# Shaping a Nanobody Around an Aspartate

An aspartate on a loop, just before a short helix, marks this site on a thioredoxin domain-containing protein from *Batrachochytrium dendrobatidis*.

Target sequence: MVTPGTTIEAGDDLDAILRQAHHIPVIVDFYADWCGPCRILGPVLEKLVSANGKCILVKVNIDEAQEVSSRYQIASLPTVAAFRDGVLVDSFLGSRDPTFIKEFIEKISK

Starting nanobody: QVQLVESGGGLVQAEGSLRLSCLVSGDFSNVLTMGWYRQAPGKQREFVARIAYDDITNYADSVRGRFTISKDNSKKTLYLQMGSLQPEDTAVYYCRLLKYRIYWGQGTQVTVSS

In silico complex, binder last:
């Protein structure tokens, strides 16, 4: 159903994706349309996740995902969180250079 | 390539019932979730109910026990059975579907009079 290397725009539906992605790491990009750095980070994440091919990128627009954003207490944007088997295993805040992001994705994919 | 068409809205008296339908046309493969959201005048759109590929359902607290979401995959149709309707349930109700991105219907008006 979910395919490694792909991107899903999820809104409030993160839990369903985490349940389906059993054994596949999920990287979540919490963003908003008004967030300038988010617009730079998003495409870079998508490209690097696609090139890596071992995890899924899930994008969550906090303005369209009030329940999920509140549950994870998203306080600054962008926030990138990594999940393995439904459990948060790592995260970072803010836009980062592509080398940092590539290493983050590689670490999560092991 | 997915389109959502809602039907079943209308005017109903308080404590009444209404059943909304959402017909999905186009590629129905790999649907992760389907759901209903609503937007009352002057308010933000809010979550109402969701059903996932594995039939797990979720409801907003304000509708729990009064509304039931269901689907019929053979008919590509999502349903919302609304009972014990109150004036505060008045809103435009939107069907929503998640594949690789979110798809929205155009909405159907539900008006609950006292």
């Amino acid at each position: 159903m979910v395919t490694p290397g792909t991107t899903i725009e999820a809104g409030d539906d993160l839990d369903a994706i985490l349940r389906q992605a059993h054994h596949i790491p999920v990287i979540v990009d919490f963003y908003a349309d008004w967030c300038g750095p988010c617009r730079i980070l998003g495409p870079v994440l998508e490209k690097l996740v696609s090139a890596n091919g071992k995890c899924i990128l899930v994008k969550v627009n906090i303005d369209e995902a009030q329940e999920v954003s509140s549950r994870y207490q998203i306080a600054s944007l962008p926030t990138v969180a990594a999940f393995r088997d439904g459990v948060l295993v790592d995260s970072f805040l803010g836009s980062r250079d592509p080398t940092f992001i590539k290493e983050f994705i590689e670490k999560i994919s092991k | 390539q997915v389109q959502l068409v809602e039907s079943g809205g209308g005017l109903v008296q308080a404590e009444g019932s209404l059943r909304l339908s959402c017909l999905v046309s186009g590629d129905f493969s790999n649907v992760l979730t389907m759901g209903w959201y609503r937007q009352a005048p002057g308010k933000q759109r809010e979550f109402v109910a969701r059903i996932a590929y594995d039939d797990i359902t979720n409801y907003a607290d304000s509708v729990r026990g009064r509304f039931t979401i269901s689907k019929d995959n053979s008919k590509k149709t999502l349903y919302l059975q609304m009972g014990s309707l109150q004036p505060e349930d008045t809103a435009v109700y939107y069907c929503r579907l998640l594949k690789y991105r979110i798809y929205w219907g155009q909405g159907t008006q539900v008006t609950v009079s006292s």

Numbering runs sequentially along each chain rather than following an antibody scheme. All structures and binding changes here are computed predictions, not measurements.

At the start, the target's Asp13 meets the binder's Thr33, Arg50, Arg96 and Leu98. Nearby lie a target strand carrying Ile8 and Glu9 and a helix carrying Ala16, Ile17, Arg19 and Gln20. Each mutant is built on the running best and compared with it.

## 1. Y53D

Q: The binder's Tyr53, in CDR2, rests against the target's Ala16 and Gln20 and hydrogen-bonds to the Gln20 backbone. What does Y53D do?

A: Predicted binding is essentially unchanged, so the starting design stays. Asp53 only grazes Met1 and Gln20, but the binder's Leu32 gains a hydrogen bond to Gln20, which may help compensate.

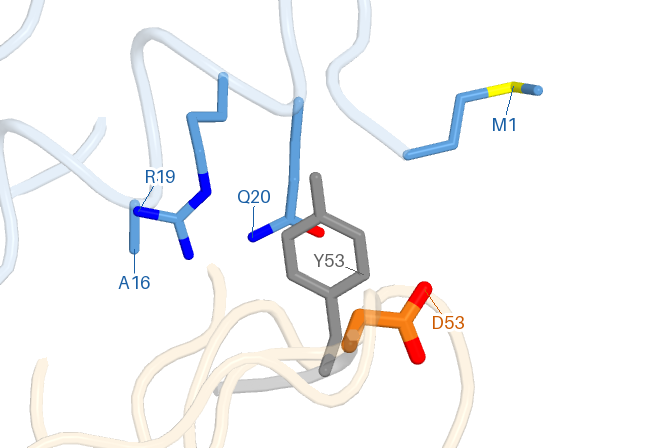
Y53D, with the old side chain gray, the new one orange, and target residues Met1, Ala16, Arg19 and Gln20 blue. Each close-up shows one of several predicted models, with close polar atoms joined by dashes; the discussion ignores those that don't recur across predictions.

## 2. D54Y

Q: Asp54 in CDR2 forms a salt bridge with the target's Arg19. How does D54Y fare?

A: Predicted binding is greatly reduced, and the binder cannot be placed reliably. Tyrosine adds bulk and removes the negative charge that probably holds this loop against the arginine.

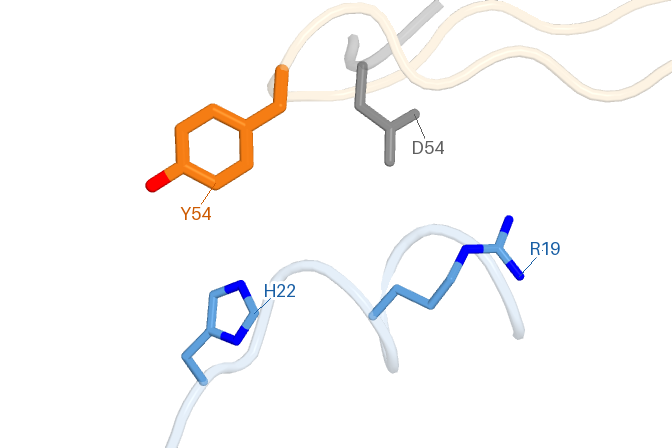
D54Y beside target Arg19 and His22.

## 3. R96L and Y100M

Q: In CDR3, Arg96 pairs with the target's Asp13 and hydrogen-bonds to the Ala10 backbone, while Tyr100 bonds backbone to backbone with Glu9. What follows from R96L with Y100M?

A: Predicted binding is sharply reduced, with no dependable pose. Leucine cannot form the salt bridge, a plausible cause, but neither replacement is tested alone.

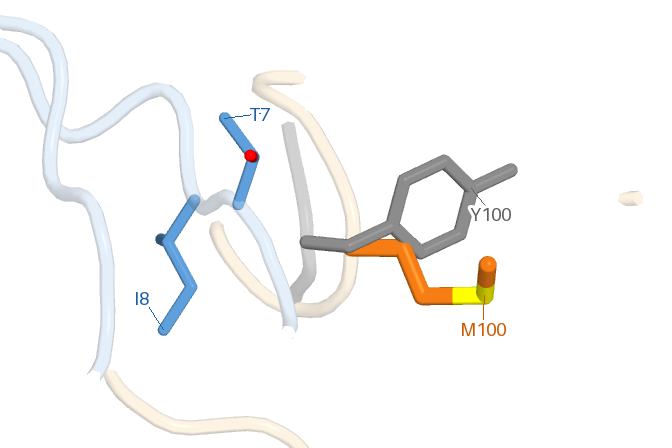
Y100M laid onto the earlier pose, near target Thr7 and Ile8.

## 4. R50H

Q: Arg50 in CDR2 also makes a salt bridge to the target's Asp13. What happens with R50H?

A: This mutant's predicted binding is reduced. Histidine, shorter and mostly neutral, only leans on Asp13, and the binder's Arg96 loses its bond to Ala10. The missing charge pair probably matters in this arrangement.

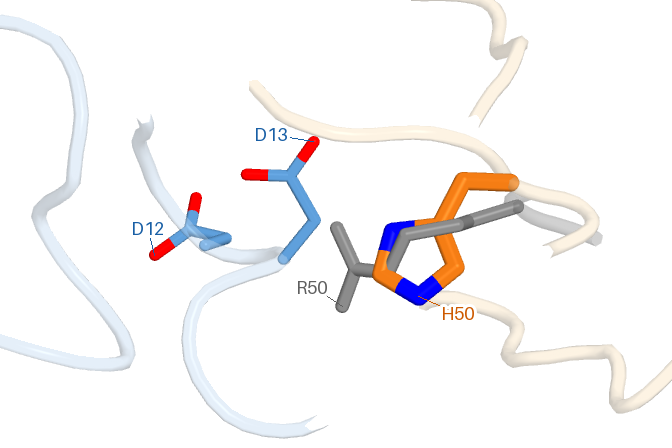
R50H near target Asp12 and Asp13.

## 5. I56R

Q: Ile56 in CDR2 lies against the target's Arg19. Does I56R suit that spot?

A: Predicted binding is heavily reduced, and no clear pose emerges. A long, positive side chain is likely repelled by Arg19.

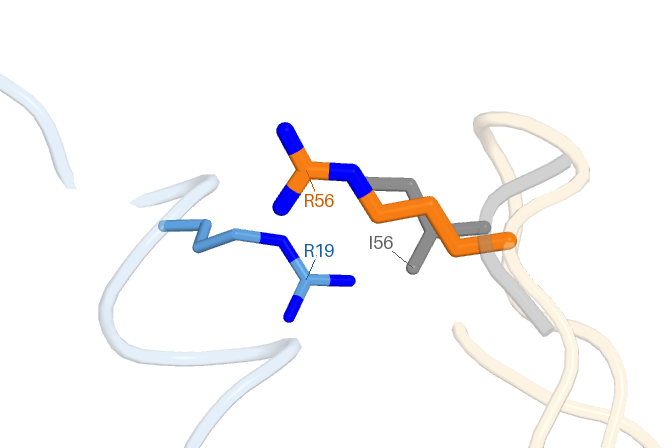
I56R beside target Arg19.

## 6. R50K and D54N

Q: The binder's Arg50 and Asp54 form salt bridges with Asp13 and Arg19, respectively. What do the conservative replacements R50K and D54N do together?

A: They leave predicted binding greatly reduced and the pose uncertain. Lysine keeps its position's charge whereas asparagine does not, so position 54 is suspect, though either could be responsible.

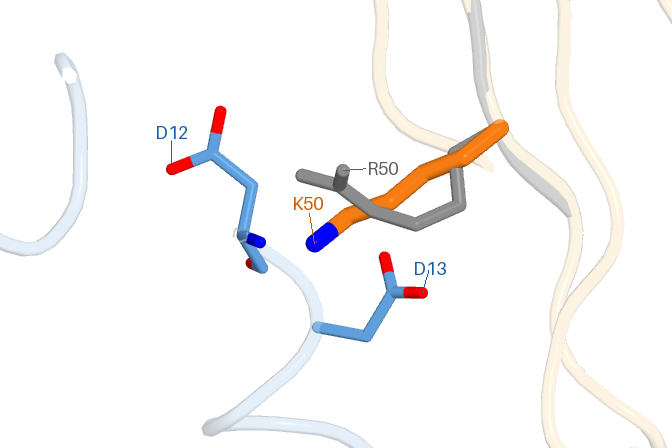
R50K laid onto the earlier pose, near target Asp12 and Asp13.

## 7. L98N

Q: Leu98 in CDR3 touches the target's Ile8, Ala10 and Asp13. What comes of L98N?

A: Predicted binding is improved, and this mutant becomes the running best. Asn98 hydrogen-bonds to Asp13, and an amide probably suits that carboxylate better than a hydrocarbon does.

Other contacts rearrange. The binder's Tyr37 bonds to Asp12 and its Phe47 meets Glu67. Arg50 leaves Asp13, and Arg96 and Tyr100 give up their bonds to the backbones of Ala10 and Glu9.

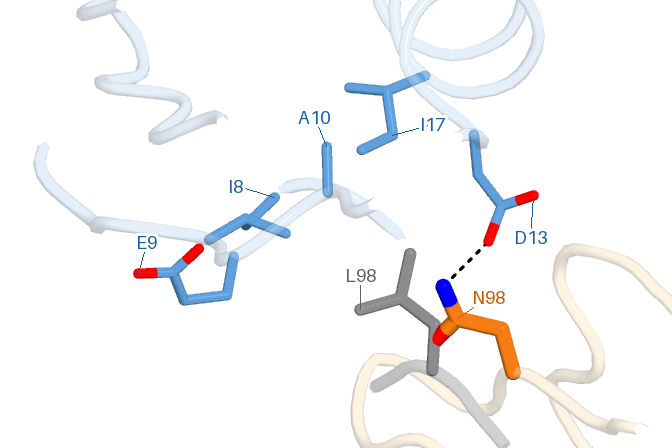
L98N among target Ile8, Glu9, Ala10, Asp13 and Ile17.

## 8. L32W

Q: In the running best, Leu32 of CDR1 nestles against the target's Ala16 and Ile17. What does L32W change?

A: Predicted binding is about the same, so leucine stays. The pose shifts, and Trp32 reaches Val2, Ile8, Ile17, Gln20 and Ala21. The binder's Phe47 and Arg50 lose Glu67, perhaps offsetting the wider packing.

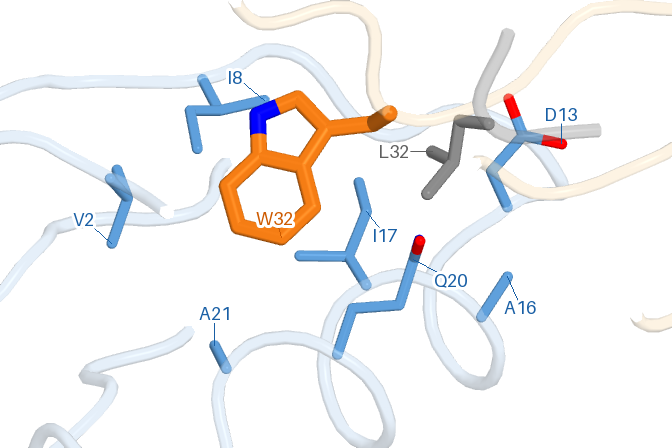
L32W among target Val2, Ile8, Ile17, Gln20 and Ala21.

## 9. L32F and N98S

Q: The binder's Leu32 touches Ala16 and Ile17, and its Asn98 hydrogen-bonds to Asp13. How does L32F with N98S fare?

A: Predicted binding is steeply reduced, without a trustworthy pose. Serine may be too short to stand in for asparagine, but this mutant alone cannot separate the replacements.

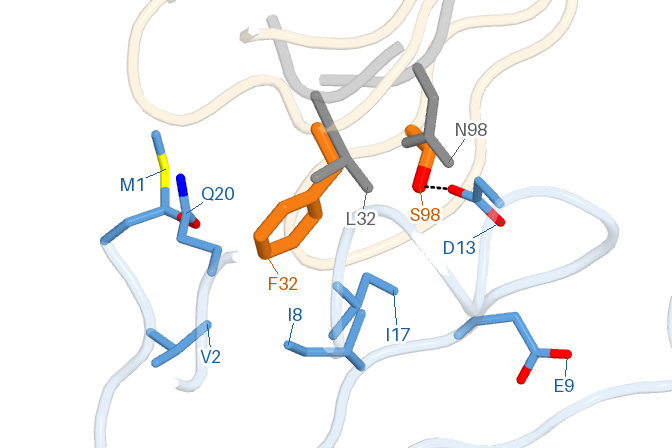
L32F and N98S near target Ile8, Glu9, Asp13, Ile17 and Gln20.

## 10. L32F

Q: What does L32F do alone, replacing the leucine that sits against the target's Ala16 and Ile17?

A: Predicted binding is reduced, though less than with N98S included, suggesting that serine carries its own cost. Phe32 contacts Val2, Ile8, Ile17 and Gln20, while the binder's Tyr53 loses Ala16. The contacts do not clearly explain why the larger tryptophan fares better.

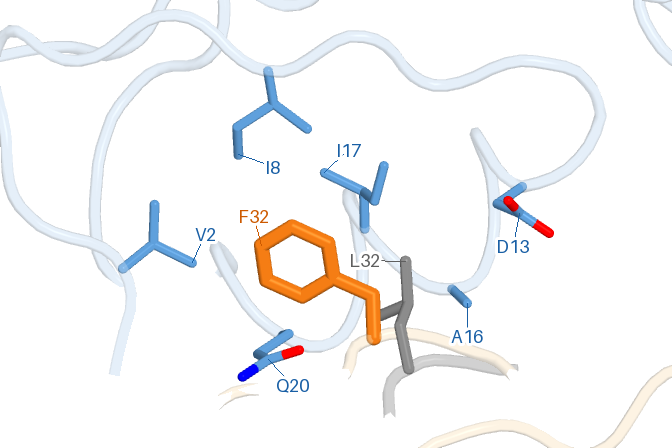
L32F among target Val2, Ile8, Ala16, Ile17 and Gln20.

## 11. I56L and N98T

Q: The binder's Ile56 rests on Arg19, and its Asn98 bonds to Asp13. What is the effect of I56L with N98T?

A: Predicted binding is greatly reduced, and the placement is unreliable. Threonine, like serine, lacks asparagine's reach, but leucine's different branching could also contribute.

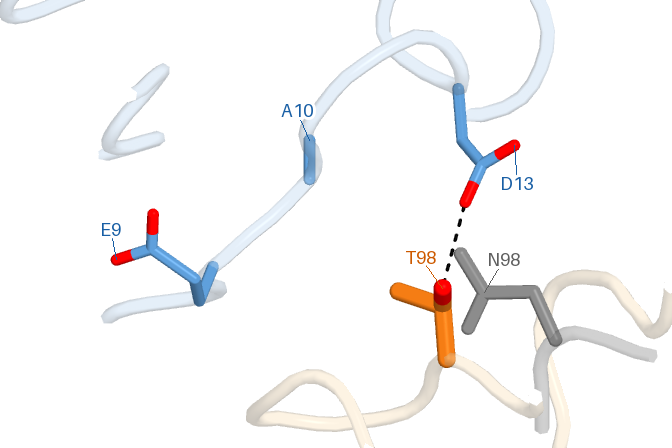
N98T near target Glu9, Ala10 and Asp13.

## 12. L32K

Q: The binder's Leu32 covers the target's Ala16 and Ile17. What happens with L32K?

A: With lysine, predicted binding is severely reduced and no convincing pose is found. Burying a charge against this nonpolar patch is probably costly.

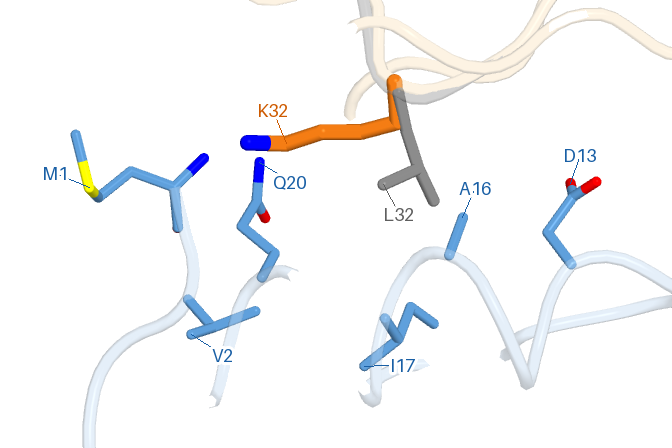
L32K laid onto the earlier pose, near target Asp13, Ala16, Ile17 and Gln20.

## 13. L32F and A52S

Q: Leu32 contacts the target's Ala16 and Ile17, while Ala52 in CDR2 just brushes Ala16 and Arg19. What do L32F and A52S do together?

A: Predicted binding is greatly reduced. Phe32 packs as it does alone and Ser52 hydrogen-bonds to Arg19, but the binder's Tyr37 loses Asp12. Since L32F alone costs less, serine seems to add a penalty despite its new bond.

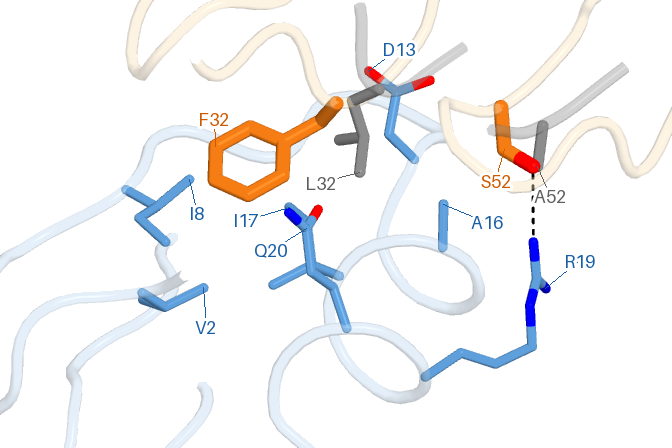
L32F and A52S near target Ile8, Ala16, Ile17, Arg19 and Gln20.

## 14. Y100V

Q: The binder's Tyr100 now lies on Ile8 and hydrogen-bonds to Gln20 and the Met1 backbone. How does Y100V compare?

A: Predicted binding is reduced. Val100 makes only a backbone bond with Glu9, and the binder's Phe47 and Arg50 lose Glu67. Valine probably cannot replace the ring's packing or the hydroxyl's reach.

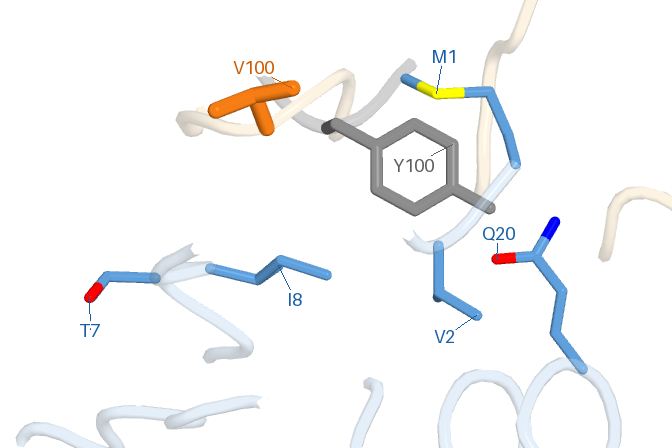
Y100V near target Met1, Val2, Thr7, Ile8 and Gln20.

## 15. R50E and D54L

Q: The binder's Arg50 now bonds to the Asp12 backbone and pairs with Glu67, close to the like-charged Arg71. Its Asp54 still pairs with Arg19. What follows from R50E with D54L?

A: The pair leaves predicted binding sharply reduced, with no settled pose. Glutamate would face several acidic residues, and leucine cannot balance Arg19's charge; either might explain the loss.

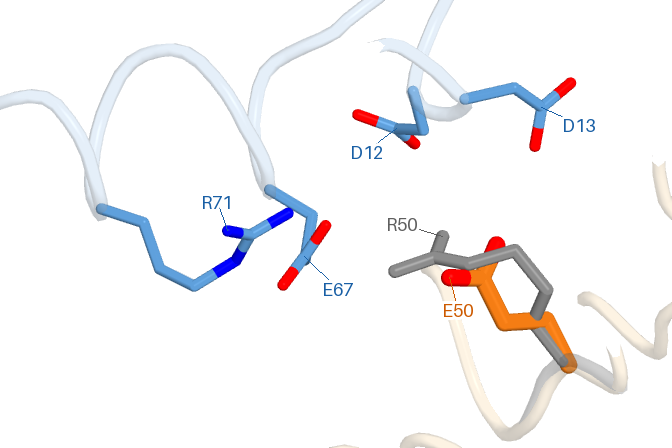
R50E laid onto the earlier pose, near target Asp12, Asp13, Glu67 and Arg71.

## 16. L32N

Q: What does L32N do where the binder's leucine meets Ala16 and Ile17?

A: Predicted binding is strongly reduced, and the pose is unresolved. Asparagine is near leucine in size, so its polarity is the likely problem.

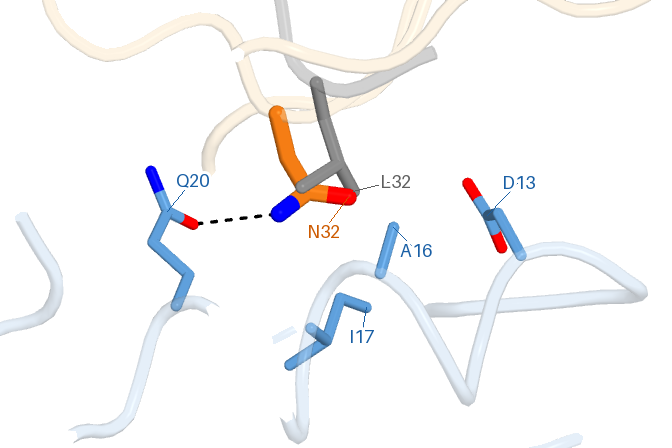
L32N near target Asp13, Ala16, Ile17 and Gln20.

## 17. I56V

Q: The binder's Ile56 leans on Arg19. What is the effect of I56V?

A: Predicted binding is virtually unchanged, and the running best stands. Val56 keeps the contact, suggesting that isoleucine's extra carbon adds little.

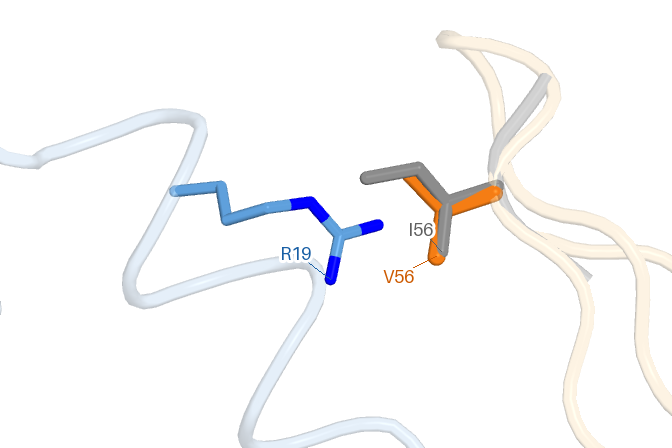
I56V beside target Arg19.

## 18. V31I and R50H

Q: Val31 in CDR1 has no lasting target contact, while Arg50 engages the target's Asp12 and Glu67 near Arg71. How does V31I with R50H fare?

A: Predicted binding is improved, and both replacements are kept. Ile31 makes no lasting contact either, and His50 rests on Asp13. The binder's Leu32 trades Ala16 for Ile8, and Asn98 and Tyr100 gain bonds to the Glu9 backbone.

R50H costs predicted binding in the starting design, but here Arg50 has already left Asp13, and replacing it may relieve repulsion from Arg71. Neither replacement is tested alone on this running best, so the credit cannot be divided.

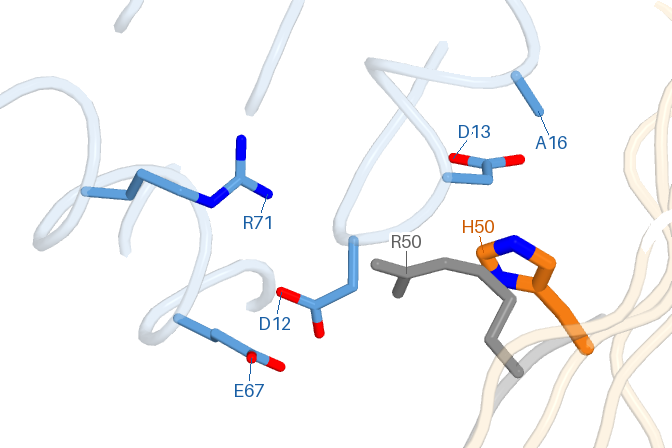
R50H near target Asp12, Asp13, Ala16, Glu67 and Arg71.

## What this target wants

The overall best carries V31I, R50H and L98N. Its modelled interface is confident, and its predicted binding is greatly improved over the start.

Final nanobody: QVQLVESGGGLVQAEGSLRLSCLVSGDFSNILTMGWYRQAPGKQREFVAHIAYDDITNYADSVRGRFTISKDNSKKTLYLQMGSLQPEDTAVYYCRLNKYRIYWGQGTQVTVSS

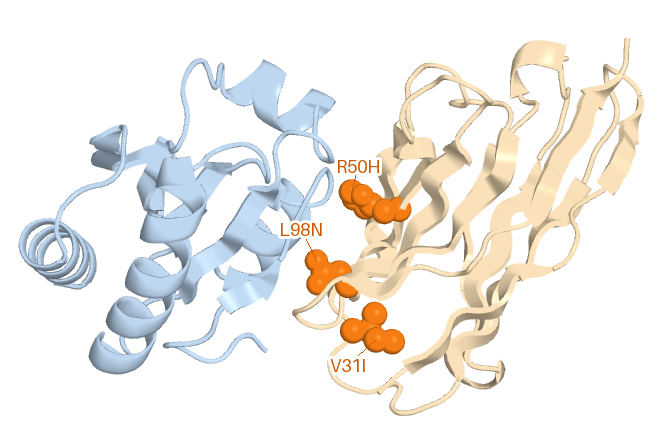
The final complex, with the target pale blue, the binder pale orange and side chains that differ from the start as orange spheres.

The predictions favor surrounding the target's Asp13 with polar partners: a salt bridge from Arg96, hydrogen bonds from Thr33 and Asn98, and, in this setting, His50 packed alongside. At the target's Arg19, they favor an acidic residue at binder position 54 and isoleucine or valine at 56.

Binder position 32 does best with a hydrophobic side chain against Ile8 and Ile17, though shape matters: leucine and tryptophan outperform phenylalanine. Tyrosine at 100 covers the target's strand and bonds to Glu9, while position 53 tolerates losing its ring.

The predictions argue against lysine or asparagine at 32, arginine at 56, valine at 100 and removing the charge at 54. Serine at 52 and serine or threonine at 98 also look unfavorable, although they appear only in paired replacements.